# Side-chain swaps in a minibinder for NAD(P)H-quinone oxidoreductase subunit J

The target is chloroplastic NAD(P)H-quinone oxidoreductase subunit J: MRGPLSAWLVKHGLVHRSLGFDYQGIETLQIKPEDWHSIAVILYVYGYNYLRSQCAYDVAPGGLLASIYHLTRIEYGILDQPEEVCIKVFAPRKNPRIPSVFWVWKSADFQERESYDMLGISYDNHPRLKRILMPESWIGWPLRKDYIAPNFYEIQDAH

The starting binder has 65 residues: PSEEHERELDKVVALALKIKKENRDRRPKVLIRIIQKIHKYDLSKVEGLKKLFKDLEELREELKQ

A model of the two together, with the target as the first chain:
């Protein structure tokens, strides 16, 4: 079932796919990486000025990676729009690139860094996209479903 | 939120999309400049939206050079 935000995006000719509502009743949209930065700017202007969370996950081995955004309205712009929405942006496992929303919501800074560190998603134009949890020398992306942890003895020697 | 406020929001969005479309070869940099200008104004106020619109018009003319 298409929600009110999806209907609004259609009205403005903004490319997306409605995923309906999640189990909590939160309207959920899929947006392609190439459309995400501009739609994020537009959502901010329309009152979604608070990024409650950004996180990422590995959908399935050999499948897609996902970057997930929960946005809320702190100040009201358009009547009848939902207070909270969920955006899903999928990227291919090989060379995954998604536009950073750091410039739209500064709170995305470390969350995008964590998603990069754990899953290897490149957030284009993030001002400082570097590992934050694992050492810089760490090989691989620990939260990918096909990740194989390094040998403990090799870890001792490497540092 | 008033009908006037909603109309001013629509105008800002339309201009932002127009600037993006006119500058596809510089898209990430242009979008960053747009959002930086958006952050300067109080979007809950019609006056803030009108000031933002003028600032975006200036940006648009600058980018045409």
């Amino acid at each position: 079932m298409r929600g009110p935000l999806s209907a609004w995006l259609v009205k403005h000719g903004l490319v997306h796919r409605s995923l309906g509502f999640d189990y909590q009743g939160i309207e959920t949209l899929q947006i392609k990486p190439e459309d995400w930065h501009s739609i994020a700017v537009i959502l901010y202007v329309y009152g979604y000025n608070y990024l409650r969370s950004q996180c990422a996950y590995d959908v399935a081995p050999g499948g897609l990676l996902a970057s997930i955004y929960h946005l809320t309205r702190i100040e009201y712009g358009i009547l009848d729009q939902p207070e909270e929405v969920c955006i899903k942006v999928f990227a291919p496992r090989k060379n995954p690139r998604i536009p950073s929303v750091f410039w739209v919501w500064k709170s995305a800074d470390f969350q995008e860094r964590e998603s990069y560190d754990m899953l290897g998603i490149s957030y284009d134009n993030h001002p400082r996209l570097k590992r934050i949890l694992m050492p810089e020398s760490w090989i691989g992306w620990p939260l990918r479903k096909d990740y194989i942890a390094p040998n403990f003895y090799e870890i001792q020697d490497a540092h | 939120p008033s009908e006037e406020h909603e109309r001013e929001l629509d105008k800002v969005v339309a201009l932002a999309l127009k600037i993006k479309k006119e500058n596809r070869d510089r898209r990430p940099k242009v979008l960053i400049r747009i959002i930086q200008k958006i952050h300067k104004y109080d979007l809950s106020k019609v006056e803030g939206l009108k000031k933002l619109f003028k600032d975006l018009e200036e940006l648009r003319e600058e980018l045409k050079q």

The site is largely helical. The binder's first helix lies against target Leu14, Ile42, Val45 and Tyr46, while its second covers target His37, Val41, Tyr44, Trp103 and Val104. All structures and binding changes described here are predicted, not measured.

Each candidate is compared with the parent sequence, meaning the best design up to that point.

## I32K

Does I32K improve the binder's affinity for the target?

Prediction: No, affinity drops sharply.

Binder Ile32, in the second helix, rests against target Trp103. With lysine there, the binder cannot be placed reliably. A charged group is probably a poor replacement for a hydrocarbon side chain on this patch.

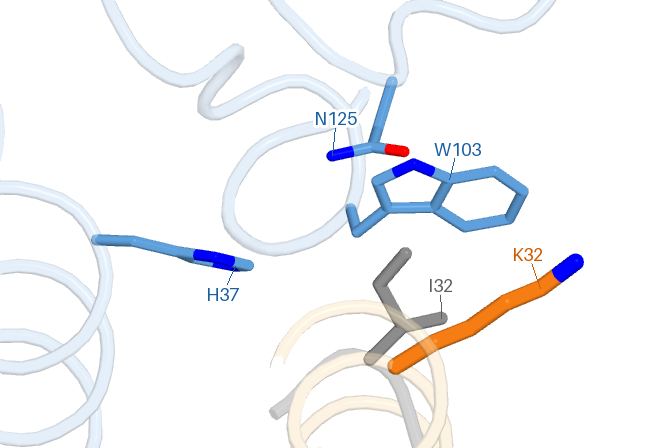
I32K overlaid on the parent's pose near target His37, Trp103 and Asn125, with the old side chain gray, the new one orange and target residues blue. Each close-up shows one of several predicted models, with close polar atoms joined by dashes; the text goes by what most predictions agree on, which may be fewer bonds.

## K21E

Is the K21E candidate at least as good as the parent sequence?

Prediction: Yes, and it surpasses it.

Neither lysine nor glutamate at this first-helix position keeps in touch with the target, so contacts do not explain the gain. Reversing the charge might help through longer-range electrostatics. K21E is carried forward.

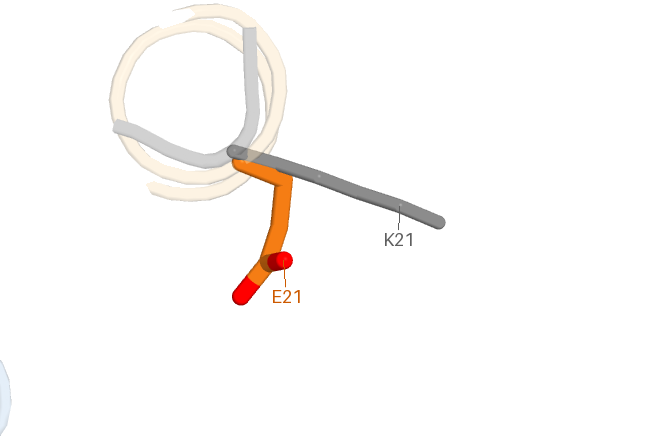
K21E, with no target residue near enough to draw.

## L31F

Is binding gained or reduced with L31F?

Prediction: Reduced.

Binder Leu31, in the second helix, meets target His37 and Ser38. Phenylalanine also reaches target Val41, and binder Lys20 gains a hydrogen bond to target Ser38. However, binder Val13 loses target Trp8 and His12, and binder Leu17 loses target Leu14. The bulky ring may shift the way the first helix sits.

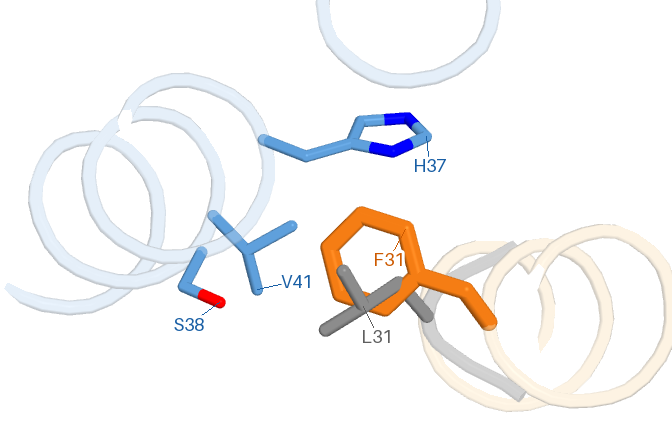
L31F beside target His37, Ser38 and Val41.

## A16I

Would A16I count as an affinity-maturing swap?

Prediction: Yes, it matures affinity.

Binder Ala16, in the first helix, only grazes target Ile42, whereas isoleucine settles against it. Better hydrophobic packing here seems to outweigh the contacts lost between binder Val13 and target Val45, and between binder Leu43 and target Tyr44. A16I joins the parent sequence.

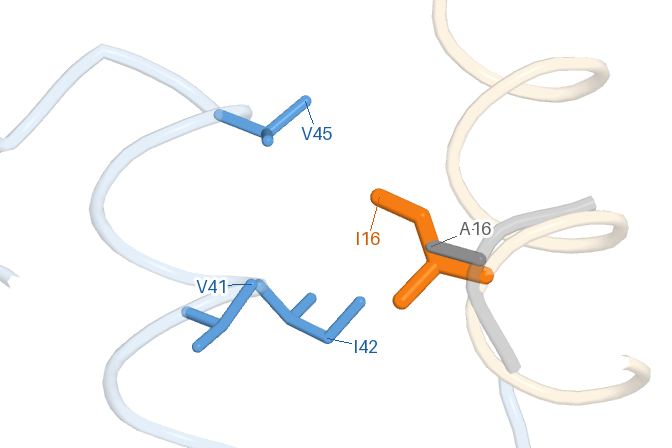
A16I beside target Val41, Ile42 and Val45.

## L17F

Can the L17F candidate out-bind the parent sequence?

Prediction: No, it falls far short.

Both side chains reach from the first helix to target Leu14 and Ile42. Elsewhere, binder Ile35 loses target Tyr44, and binder Pro1 picks up target Leu79. These shifts hardly account for so large a drop, though a rigid ring may fit this aliphatic patch less well than leucine.

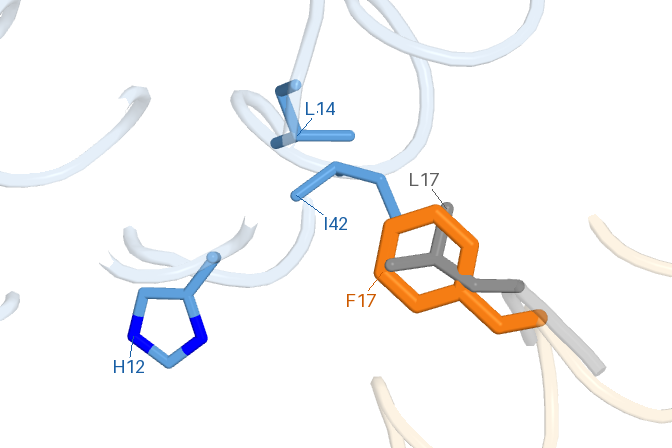
L17F beside target His12, Leu14 and Ile42.

## I32F

Does I32F impair binding to the target?

Prediction: Yes, binding is impaired.

Phenylalanine keeps isoleucine's contact with target Trp103 and adds target His37 and Asn125. Binder Ile35 trades target Tyr44 for His37, while binder Leu43 regains that tyrosine. Taken with I32K, this suggests that the position needs a nonpolar side chain of moderate size.

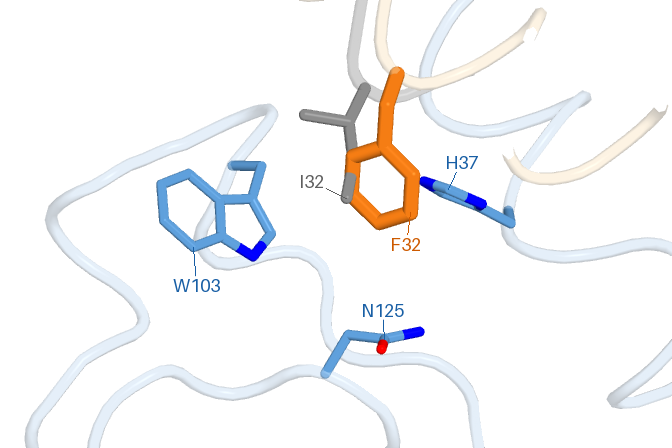
I32F beside target His37, Trp103 and Asn125.

## V13Q

Does affinity improve with V13Q?

Prediction: No, it drops steeply.

In the parent sequence, Val13 on the first helix nestles against target Trp8, His12 and Ile42. The glutamine candidate yields no trustworthy bound structure. A likely cause is the cost of burying a polar amide without suitable hydrogen-bond partners.

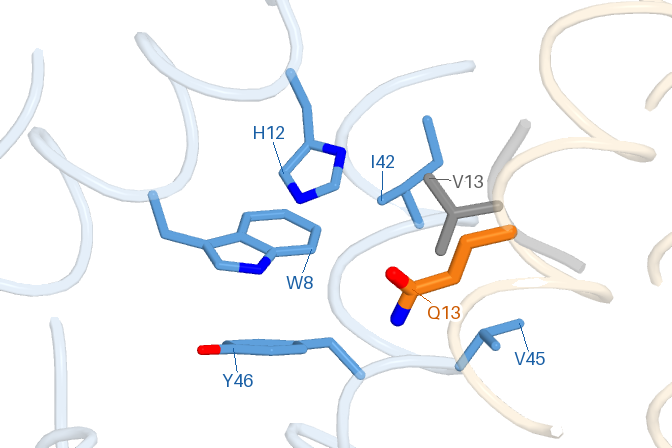
V13Q with target Trp8, His12, Ile42, Val45 and Tyr46.

## I38A

With the parent sequence as the bar, does I38A clear it?

Prediction: Yes, and it goes beyond it.

Binder Ile38, in the second helix, touches target Tyr44 and Val45. Alanine keeps only the tyrosine, but binder Leu9 now reaches target Trp8. Trimming the side chain may relieve crowding and let the helices seat more comfortably. I38A is kept alongside K21E and A16I.

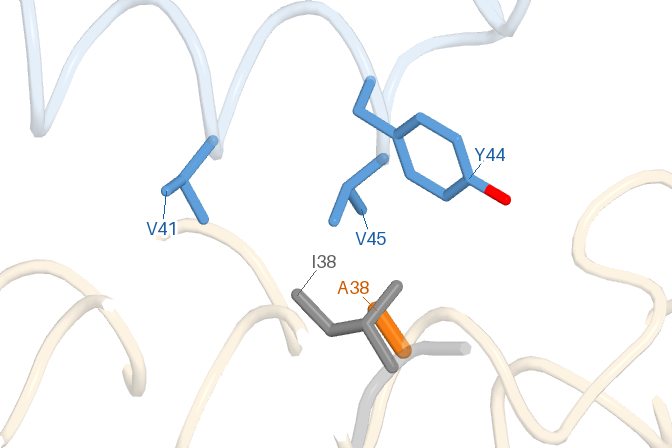
I38A beside target Val41, Tyr44 and Val45.

## P28I

Does P28I strengthen or weaken binding?

Prediction: Neither; it is about the same.

Binder Pro28, in the second helix, brushes target His37 and Asn125. Isoleucine makes firmer contact with the asparagine, but a hydrophobic group probably earns little against that polar side chain. Proline stays.

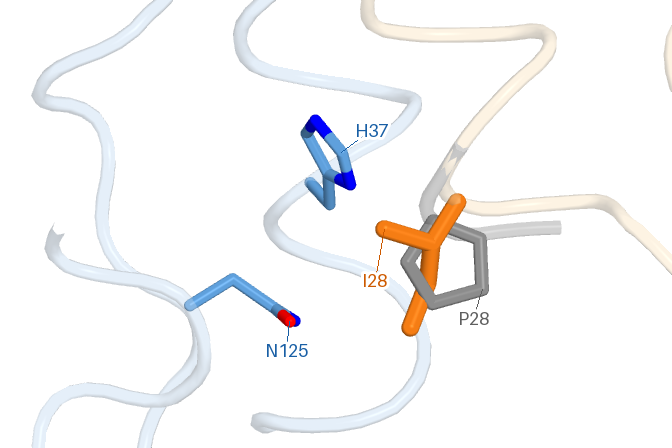
P28I beside target His37 and Asn125.

## V13I

Is V13I an affinity-maturing change?

Prediction: No, affinity stays essentially flat.

Like valine, isoleucine contacts target Trp8, His12 and Ile42. Binder Leu9 loses target Trp8, and binder Ile16 loses target Ile42. The site appears to tolerate a slightly larger branched hydrocarbon without rewarding it, and the parent sequence keeps valine.

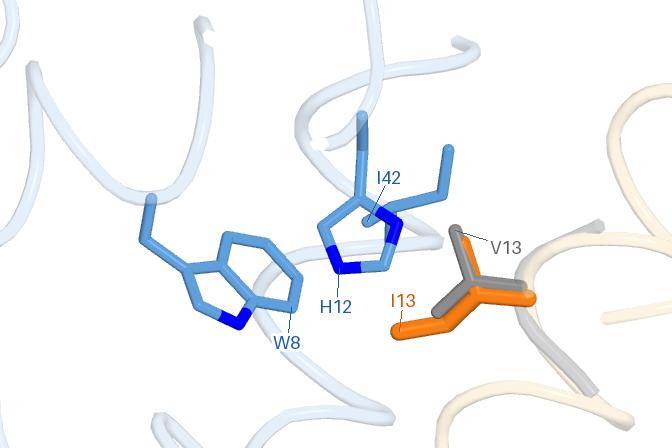
V13I beside target Trp8, His12 and Ile42.

## I35V

Can the I35V candidate bind more tightly than the parent sequence?

Prediction: No, it roughly ties.

Binder Ile35, in the second helix, spans target Val41, Tyr44, Trp103 and Val104. The shorter valine lets go of the aromatic residues and holds the target's valines, which may be the more useful part of this patch. The swap is not kept.

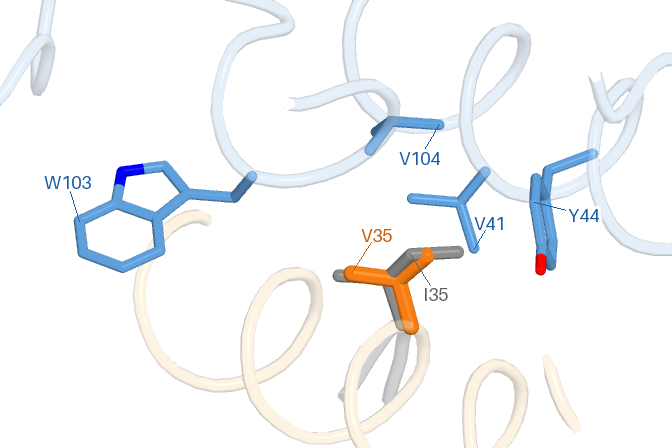
I35V beside target Val41, Tyr44, Trp103 and Val104.

## L9M

Does L9M harm binding?

Prediction: No, binding is left largely intact.

Binder Leu9, in the first helix, lies against target Trp8, Val45 and Tyr46. Methionine gives up the tryptophan, while binder Leu52 comes into contact with target Val45. A flexible nonpolar chain seems an adequate substitute, but with no clear gain, leucine stays.

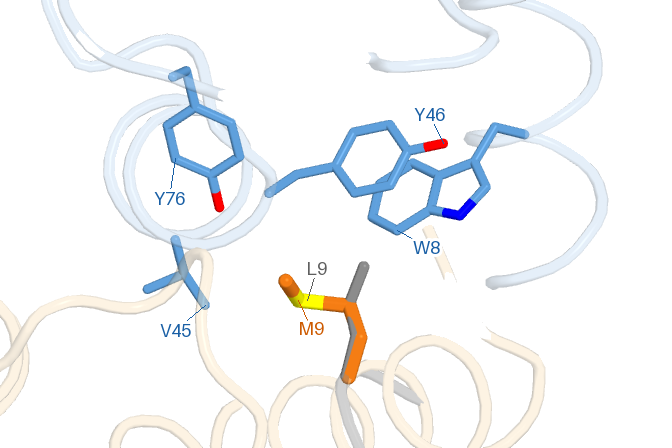
L9M beside target Trp8, Val45, Tyr46 and Tyr76.

## V13W

Would V13W raise the binder's affinity?

Prediction: No, affinity falls a long way.

Tryptophan retains valine's partners, target Trp8, His12 and Ile42. Yet binder Leu9 loses target Trp8, and binder Asp10 loses its salt bridge to target Lys11 and its hydrogen bond to target His12. The large indole plausibly wedges these neighbors apart. Together, the swaps at position 13 point to a need for both compactness and hydrophobicity.

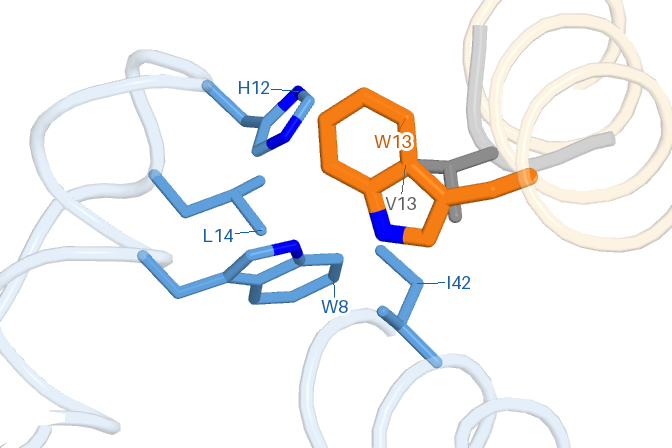
V13W beside target Trp8, His12, Leu14 and Ile42.

## S44N

Does the S44N candidate at least measure up to the parent sequence?

Prediction: Yes, it about matches it.

Binder Ser44 sits in a loop against target Tyr76, and asparagine does likewise. Either small polar residue seems to serve, and serine is retained.

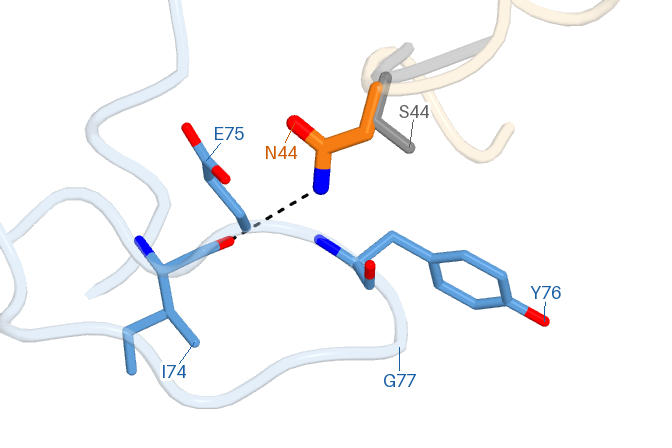
S44N beside target Ile74, Glu75, Tyr76 and Gly77.

## D10M

Is binding increased or reduced by D10M?

Prediction: Reduced.

Binder Asp10, in the first helix, pairs its negative charge with target Lys11 and hydrogen-bonds to target His12. Methionine does neither and leans on target Trp8 instead. Binder Leu9, Val13 and Leu17 lose target Trp8, His12 and Leu14, respectively. New contacts, from binder His5 to target Tyr76 and from binder Ile16 to target Val45, apparently fail to compensate.

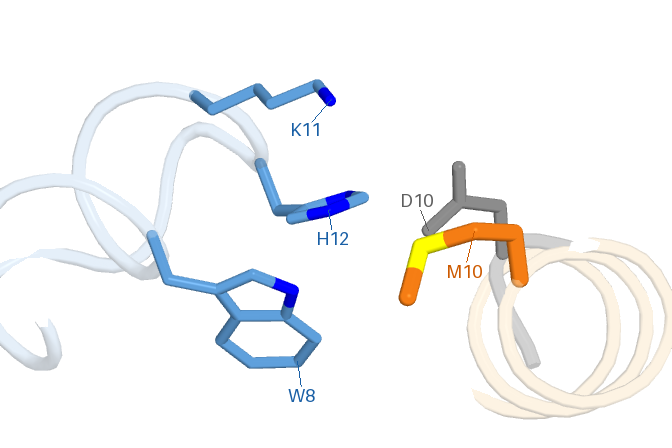
D10M beside target Trp8, Lys11 and His12.

## P1M

Does P1M mature affinity?

Prediction: No, affinity stays about level.

At the binder's N-terminus, proline and methionine both touch target Ile78. Chain ends are often mobile, which may explain why the choice matters little. Proline remains.

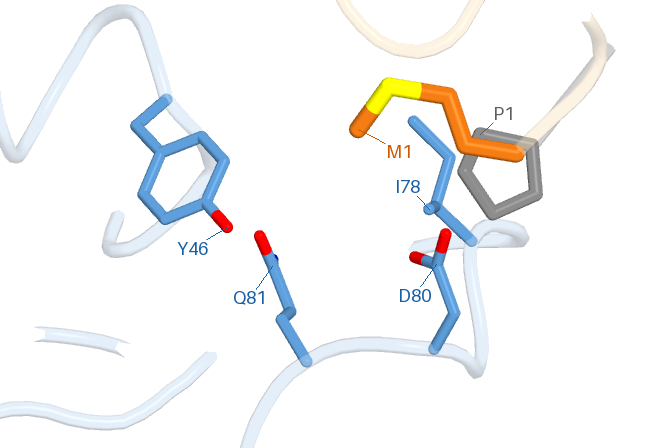
P1M beside target Tyr46, Ile78, Asp80 and Gln81.

## The resulting design

The best design in the series combines A16I, K21E and I38A, and is predicted to bind far better than the start.

Its sequence is: PSEEHERELDKVVALILKIKEENRDRRPKVLIRIIQKAHKYDLSKVEGLKKLFKDLEELREELKQ

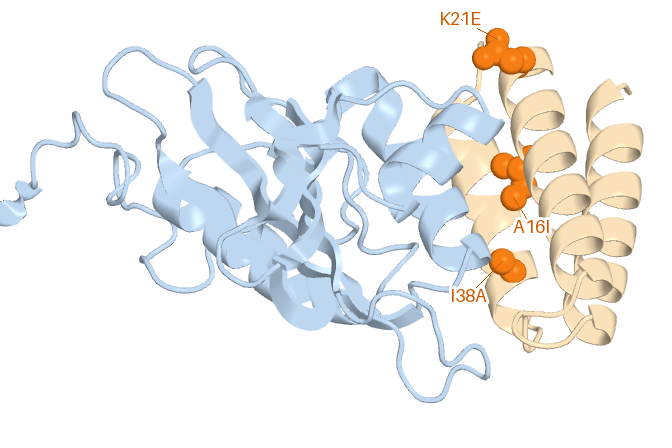
The whole final complex, with the target pale blue, the binder pale orange and the side chains changed by A16I, K21E and I38A as orange spheres.

## What this target wants from a binder

The predictions favor an aliphatic face of well-matched size, carried by binder positions 9, 13, 16 and 17 on the first helix and 31, 32 and 35 on the second. Position 9 accepts leucine or methionine, and positions 13 and 35 accept valine or isoleucine. Leucine is preferred at 17 and 31, and isoleucine at 32. Size cuts both ways: isoleucine beats alanine at 16, while alanine beats isoleucine at 38.

Among polar residues, the predictions favor aspartate at binder position 10, facing target Lys11 and His12, and glutamate over lysine at 21, despite its lack of steady contact. Binder His39 hydrogen-bonds to the backbone of target Val104, and binder Leu43 covers target Tyr44 and Val45, though neither is varied here. The swaps at binder positions 1, 28 and 44 make little difference.

On the binder, the predictions argue against aromatic bulk at 13, 17, 31 and 32, against glutamine at 13 or lysine at 32, and against trading the charge of Asp10 for methionine.